# A nanobody interface with archaeal prefoldin subunit beta

Target, prefoldin subunit beta: MNMSEETKNSLREFQEYQQQLRMILTQKTQLEMRLAETKKALEEISQHNPSEVYKIVGQIMLKTDSEKAKKGLDDEAEMIDVRLKSLKKQESSINDKLKSIQEKLEGSFKPPEQGGAQ

Starting nanobody (VHH): EVQLQASGGGLVQAGGSLRLSCAASGSVSGILWWAWYRQSPGKERELVAKSSPGRTEYADSVKGRFTISNDAAKNTVDLQMNSLKPEDTAVYYCNAVVIYRVRGDIGAQDVWGQGTQVTVSS

The two are predicted to dock like this:
Amino acid sequence: MNMSEETKNSLREFQEYQQQLRMILTQKTQLEMRLAETKKALEEISQHNPSEVYKIVGQIMLKTDSEKAKKGLDDEAEMIDVRLKSLKKQESSINDKLKSIQEKLEGSFKPPEQGGAQ
Amino acid sequence: EVQLQASGGGLVQAGGSLRLSCAASGSVSGILWWAWYRQSPGKERELVAKSSPGRTEYADSVKGRFTISNDAAKNTVDLQMNSLKPEDTAVYYCNAVVIYRVRGDIGAQDVWGQGTQVTVSS
């Protein structure tokens, strides 16, 4: 396929946004896992009503009361929700850009009409 | 040197389901879009489903029964085929327009997988 420099620039732009999308999706997955862990901890505290729990901070386990732990977990869950909403907006914005670039390229890369071509 | 590997075909009774999968391997730097085509004996190859950013497209004959989906992180595309009919019997081909880079240059290549037979018995 012979390509103009304008087409090559569009391909570079598409590739860069697609890379950004992968990074956003990775962050989203990590935060969703963390939110699930946070909600499970809140559920366990609610079910068992412990007087004390242990909080993991890096390599250290810190003893804390259940009420303090619950508040910290509630705050963390809320913060994760806000971050997930932001990532969803970024994802939507990048998908819009990818769609726009692909539409610009439309017609330049049609599948072969003959079928079975290499 | 990009290759597409399709799998998941076979024989199924009418009303049944199959899931086709296709993976891109090699020097893949990006994928502009994926497509599934099919070809029955004596007929021309026809588009079944196409997946582009923000857009999916289906042949009228498969709307509501087939679903195309892709995984950008894995460079794969799937075609979920439900409520299969004898008329869906064909060789199914995955297709992609793939971005590649060579020595600081960039290009795109229209790539086809080898077909996989889907046979729907009455």

The site spanned the target's N-terminal helix, its C-terminal helix and the tail beyond. Target Leu11, Phe14 and Phe109 formed a hydrophobic patch, bordered by polar residues such as Gln15, Gln18 and Gln102. Numbering is sequential along each chain and follows no antibody scheme.

All structures and outcomes here were computed from models of the interface, not measured. Each step was made on the best design so far, called the template, and compared with it.

## CDR1 and CDR3 along the N-terminal helix

Step 1 put glutamine in place of Ile99 and tyrosine in place of Asp110, both in CDR3, and scored below the template. Ile99 had rested on target Leu11 and Phe14, whereas Asp110 only grazed the tail. The variant could not be placed reliably, so a poor match between glutamine and the hydrophobic patch is only an inference.

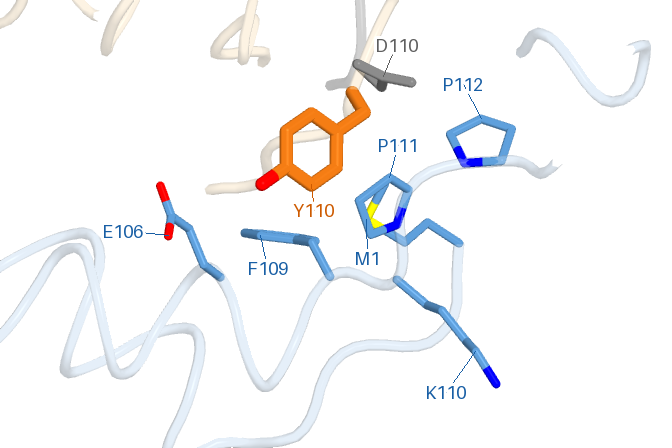
Tyrosine in place of Asp110 near target Lys110, Pro111 and Pro112, with the old side chain gray, the new one orange and target residues blue. In every panel, a dashed line is a polar contact in that particular model; the text goes by what most predictions agree on, which may be fewer bonds.

In step 2, leucine in place of Ser29 (CDR1) and tyrosine in place of Asp105 (CDR3) left predicted affinity about the same. Leu29 lay against target Gln15, where serine had made a backbone hydrogen bond. Tyr105 gave up the salt bridge to target Lys8 and found no lasting partner, suggesting that the bridge was dispensable or its loss offset.

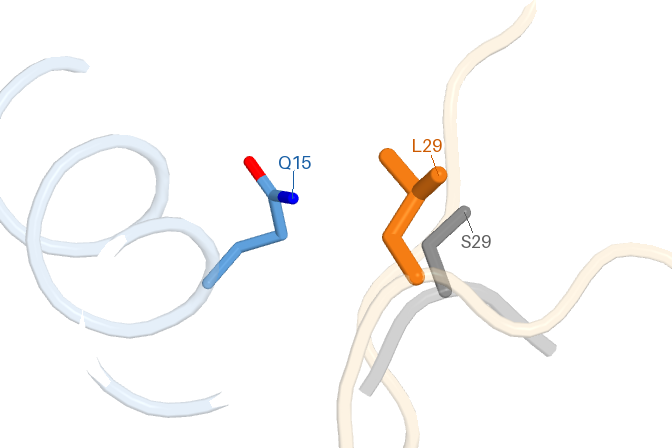
Leucine in place of Ser29, beside target Gln15.

Step 3 combined lysine in place of Ile31 (CDR1) with phenylalanine in place of Ile99, for a large predicted loss. The Ile31 backbone had hydrogen-bonded to target Gln18, close to where Ile99 met the patch. No dependable binding mode emerged, and either the added charge or the bulkier ring could have been responsible.

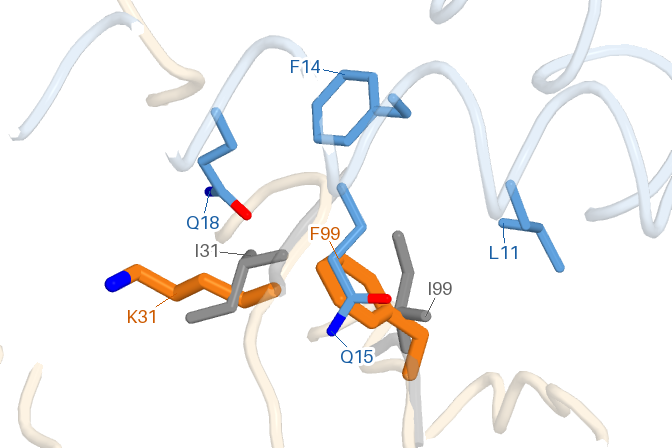
Phenylalanine in place of Ile99 and lysine in place of Ile31, with target Leu11, Phe14, Gln15 and Gln18.

With histidine in place of Ile99 and threonine in place of Asp105, step 4 gave a poorer predicted binder. His99 still met target Leu11 and Phe14 and added hydrogen bonds to target Gln15 and Gln18, while Thr105 lost the salt bridge. The new bonds may not have repaid the cost of burying a polar ring.

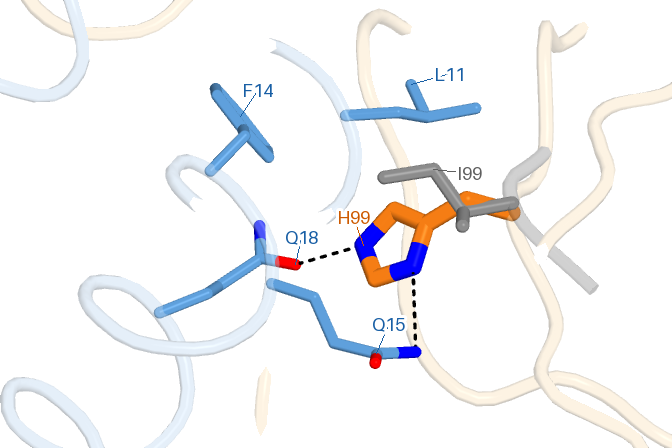
Histidine in place of Ile99, among target Leu11, Phe14, Gln15 and Gln18.

## Around target Gln102 and Phe109

Step 5 introduced asparagine in place of both Ser52 (CDR2) and Ala108 (CDR3), and scored level with the template. Asn52 added a hydrogen bond to target Gln102, and Asn108 kept alanine's contacts with target Leu11 and Phe109. Such a bond often just replaces one to water, which could explain the lack of benefit.

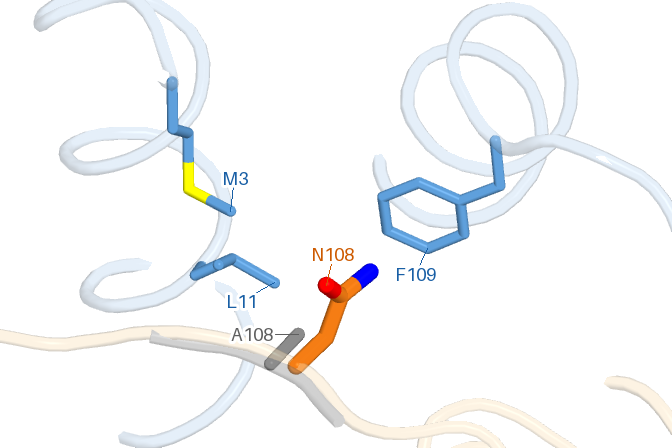
Asparagine in place of Ala108, with target Met3, Leu11 and Phe109.

Step 6, lysine in place of Leu32 (CDR1) and methionine in place of Gln109 (CDR3), was predicted to destabilize the complex greatly. Leu32 had nestled among target Leu11, Phe14, Leu105 and Phe109, while binder Gln109 had no persistent contact. The variant's position was uncertain, but a charge in that hydrophobic cluster was the likelier cause.

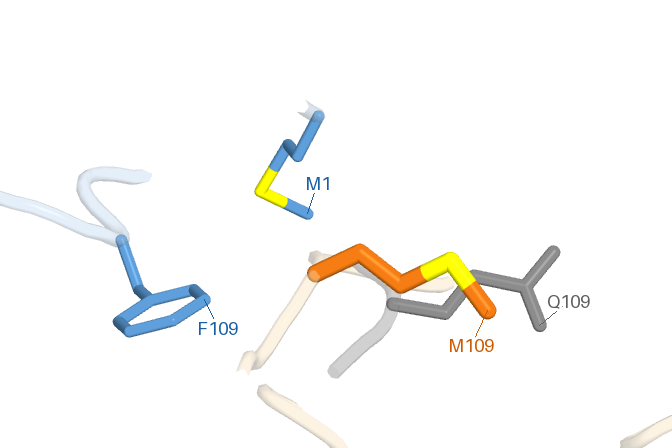
Methionine in place of binder Gln109, overlaid on the template's pose near target Met1 and Phe109.

Predicted affinity decreased in step 7, with aspartate in place of Ser52 and leucine in place of Pro53. Both original CDR2 residues had touched target Gln102, and the proline also reached target Phe14, Leu98 and Lys99. Proline's compact, rigid ring may have shaped the loop, although the variant yielded no trustworthy structure to check this against.

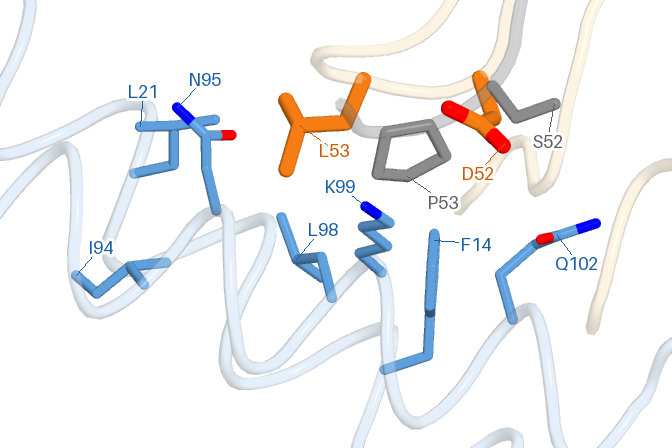
Leucine in place of Pro53 and aspartate in place of Ser52, overlaid on the template's pose near target Phe14, Leu98, Lys99 and Gln102.

Step 8 placed threonine in place of Ser52 and tryptophan in place of Asp110, with no clear predicted change. Thr52 stayed against target Gln102. Trp110 spread along the tail from target Phe109 to Pro112, but framework Trp112 lost its contact with that proline, so one contact may simply have displaced another.

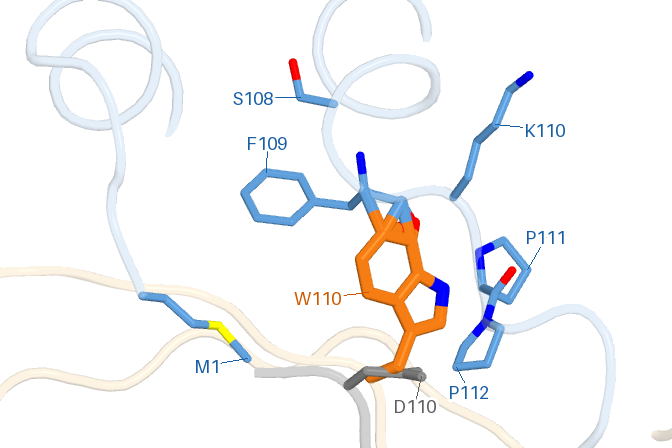
Tryptophan in place of Asp110, along target Phe109, Lys110, Pro111 and Pro112.

## The rim of the hydrophobic patch

In step 9, asparagine in place of Ser29 and histidine in place of Ile31 scored about even with the template. Asn29 added a side-chain hydrogen bond to target Gln15, while His31 lost the backbone bond to target Gln18 and binder Ile99 slipped off target Phe14. These changes plausibly cancelled.

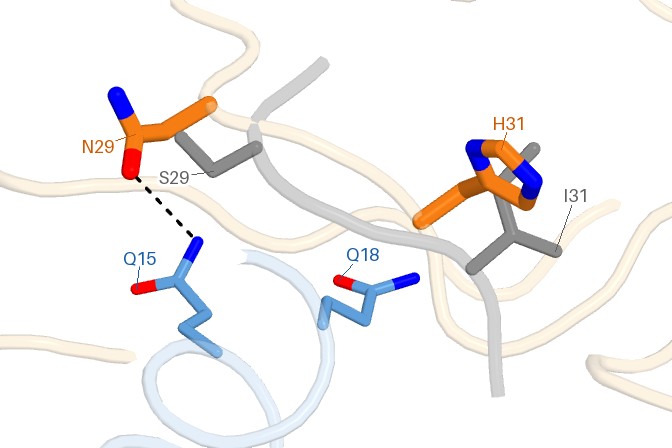
Asparagine in place of Ser29 and histidine in place of Ile31, beside target Gln15 and Gln18.

Step 10 gave CDR3 leucine in place of Ile106 and lysine in place of Gly107, and predicted affinity held steady. Isoleucine had covered target Lys8, Leu11 and Arg12; leucine kept only Arg12, and Lys107 hardly reached the target. Binder Asp105 lost its salt bridge, but binder Arg101 no longer sat near the like charge of target Arg12, perhaps compensating.

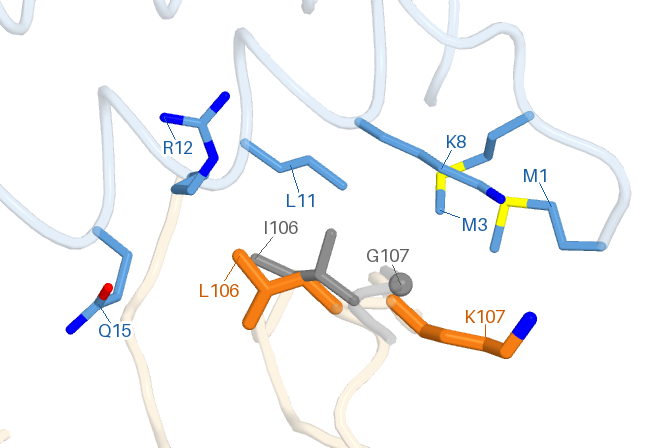
Leucine in place of Ile106 and lysine in place of Gly107, with target Met3, Lys8, Leu11 and Arg12.

Leucine in place of Arg55 (CDR2) and threonine in place of Ala108 made step 11 a comparable predicted binder. Arginine's hydrogen bond to target Gln102 and salt bridge to target Glu103 disappeared, and Thr108 touched target Leu11 but no longer Phe109. The contacts did not explain why these losses cost so little.

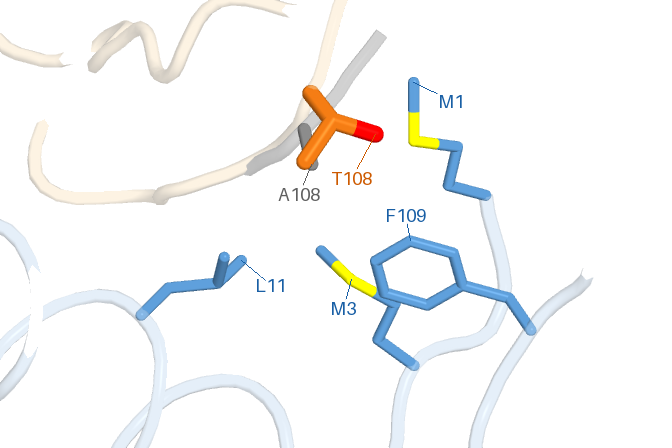
Threonine in place of Ala108, near target Leu11 and Phe109.

Step 12, with tyrosine in place of Gly30 (CDR1) and phenylalanine in place of Ile106, scored far below the template, which was still the starting design. Gly30 had only brushed target Gln18, and Ile106 had lain along the same helix. The variant had no reliable placement; either ring might have crowded the helix, or CDR1 might have needed glycine's flexibility.

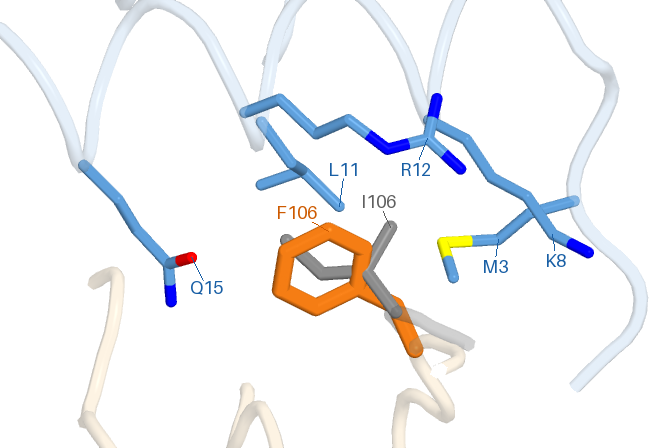
Phenylalanine in place of Ile106, near target Lys8, Leu11 and Arg12.

## The C-terminal helix and tail

Step 13, with leucine in place of Gly54 (CDR2) and alanine in place of Gly107, scored above the template and replaced it. Gly54 had scarcely reached target Lys99, whereas leucine lay across target Lys99, Gln102 and Glu103, whose carbon stems can support a nonpolar group. Ala107 remained marginal. The contacts pointed to Leu54, though neither substitution was tested alone.

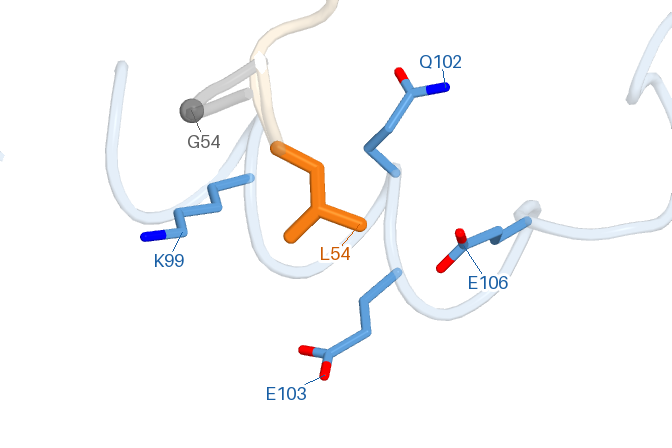
Leucine in place of Gly54 beside target Lys99, Gln102 and Glu103, with the old binder overlaid on the new pose.

In step 14, phenylalanine in place of Pro53 and glutamine in place of Asp105 brought a predicted loss. The ring reached additional target residues, Leu21, Asn95 and Lys99, but the nanobody shifted. Leu54 left target Gln102, Ile31 lost its backbone bond to target Gln18, and Gln105 could not keep the salt bridge. Wider local packing seemed to come at the expense of the overall fit.

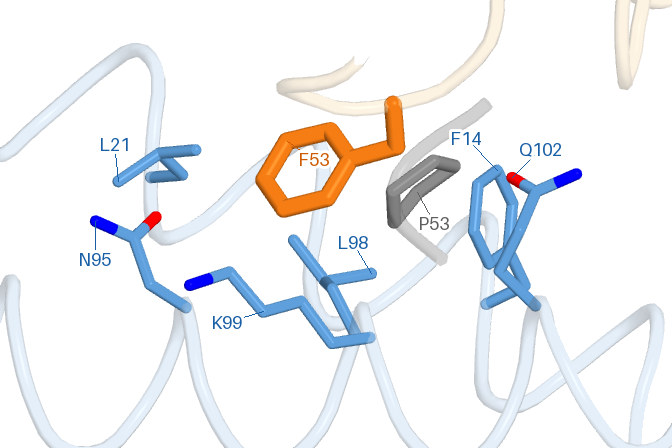
Phenylalanine in place of Pro53, among target Phe14, Leu21, Asn95, Leu98 and Lys99.

Step 15 put methionine in place of Val97 and asparagine in place of Asp110, both in CDR3; the pair was predicted to stabilize the complex and was carried forward. Neither old residue had a steady contact in the template. The longer Met97 reached target Phe109, and Asn110 met target Pro112. Binder Trp33 and framework Tyr37 also gained hydrogen bonds to the backbone of target Phe109 and Pro112, respectively. Together, the substitutions appeared to seat the tail more closely.

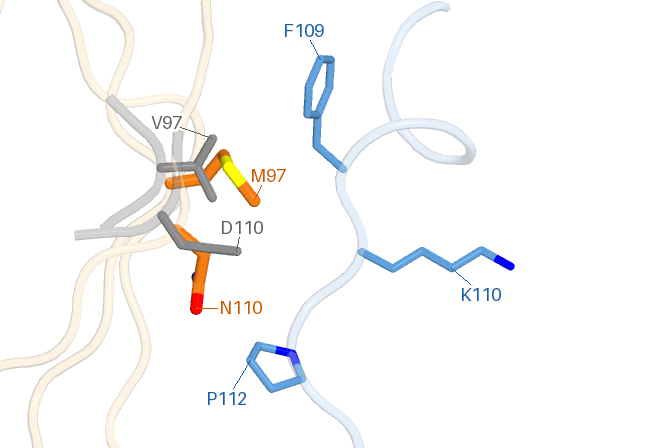
Methionine in place of Val97 and asparagine in place of Asp110, with target Phe109, Lys110 and Pro112.

Step 16 paired leucine in place of Trp33 (CDR1) with phenylalanine in place of Pro53, and predicted affinity decreased sharply. Trp33 had bonded to the tail's backbone and leaned on target Lys110 and Pro111; leucine, lacking the indole hydrogen-bond donor, touched target Glu106 instead. Phe53 again accompanied a shifted pose, and binder Leu32 left target Phe109. The larger loss than in step 14 suggested that Trp33 mattered.

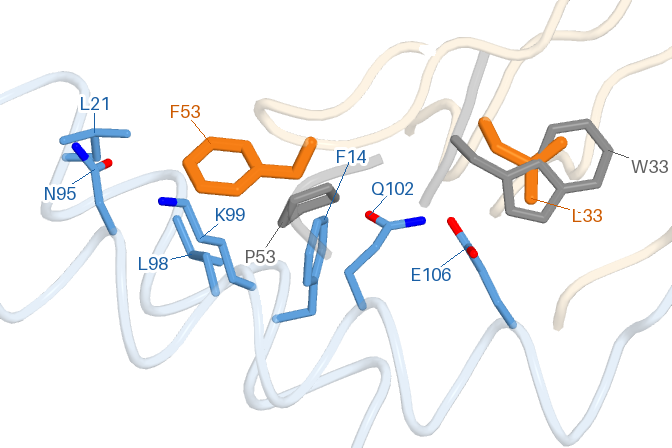
Phenylalanine in place of Pro53 and leucine in place of Trp33, with target Leu21, Leu98, Gln102 and Glu106.

## The whole interface

The best design came from step 15 and carried Leu54, Met97, Ala107 and Asn110. It scored far above the start, and its interface was predicted with moderate confidence.

Final nanobody: EVQLQASGGGLVQAGGSLRLSCAASGSVSGILWWAWYRQSPGKERELVAKSSPLRTEYADSVKGRFTISNDAAKNTVDLQMNSLKPEDTAVYYCNAMVIYRVRGDIAAQNVWGQGTQVTVSS

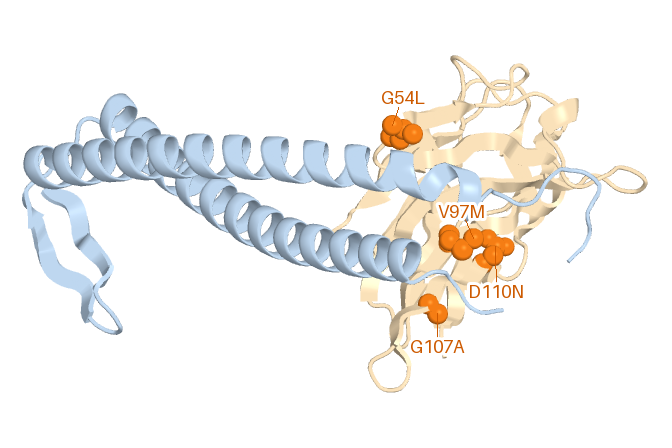
The final complex, with the target pale blue, the binder pale orange and side chains that differ from the start as orange spheres.

The predictions favored aliphatic side chains at binder positions 32 and 99 against target Leu11 and Phe14, and Pro53 followed by leucine against the C-terminal helix. For the tail, they favored methionine at binder position 97 and a neutral amide at 110, with Trp33 and Tyr37 bonding to the target backbone. Because substitutions came in pairs, these assignments remain inferences.

Binder positions 29, 55 and 108 tolerated the changes tried, and extra hydrogen bonds at the rim brought no clear predicted gain. The models argued against a charge at binder position 32, polar or aromatic residues at 99, larger residues at 53, aromatic rings at 30 and 106 together, and giving up Trp33.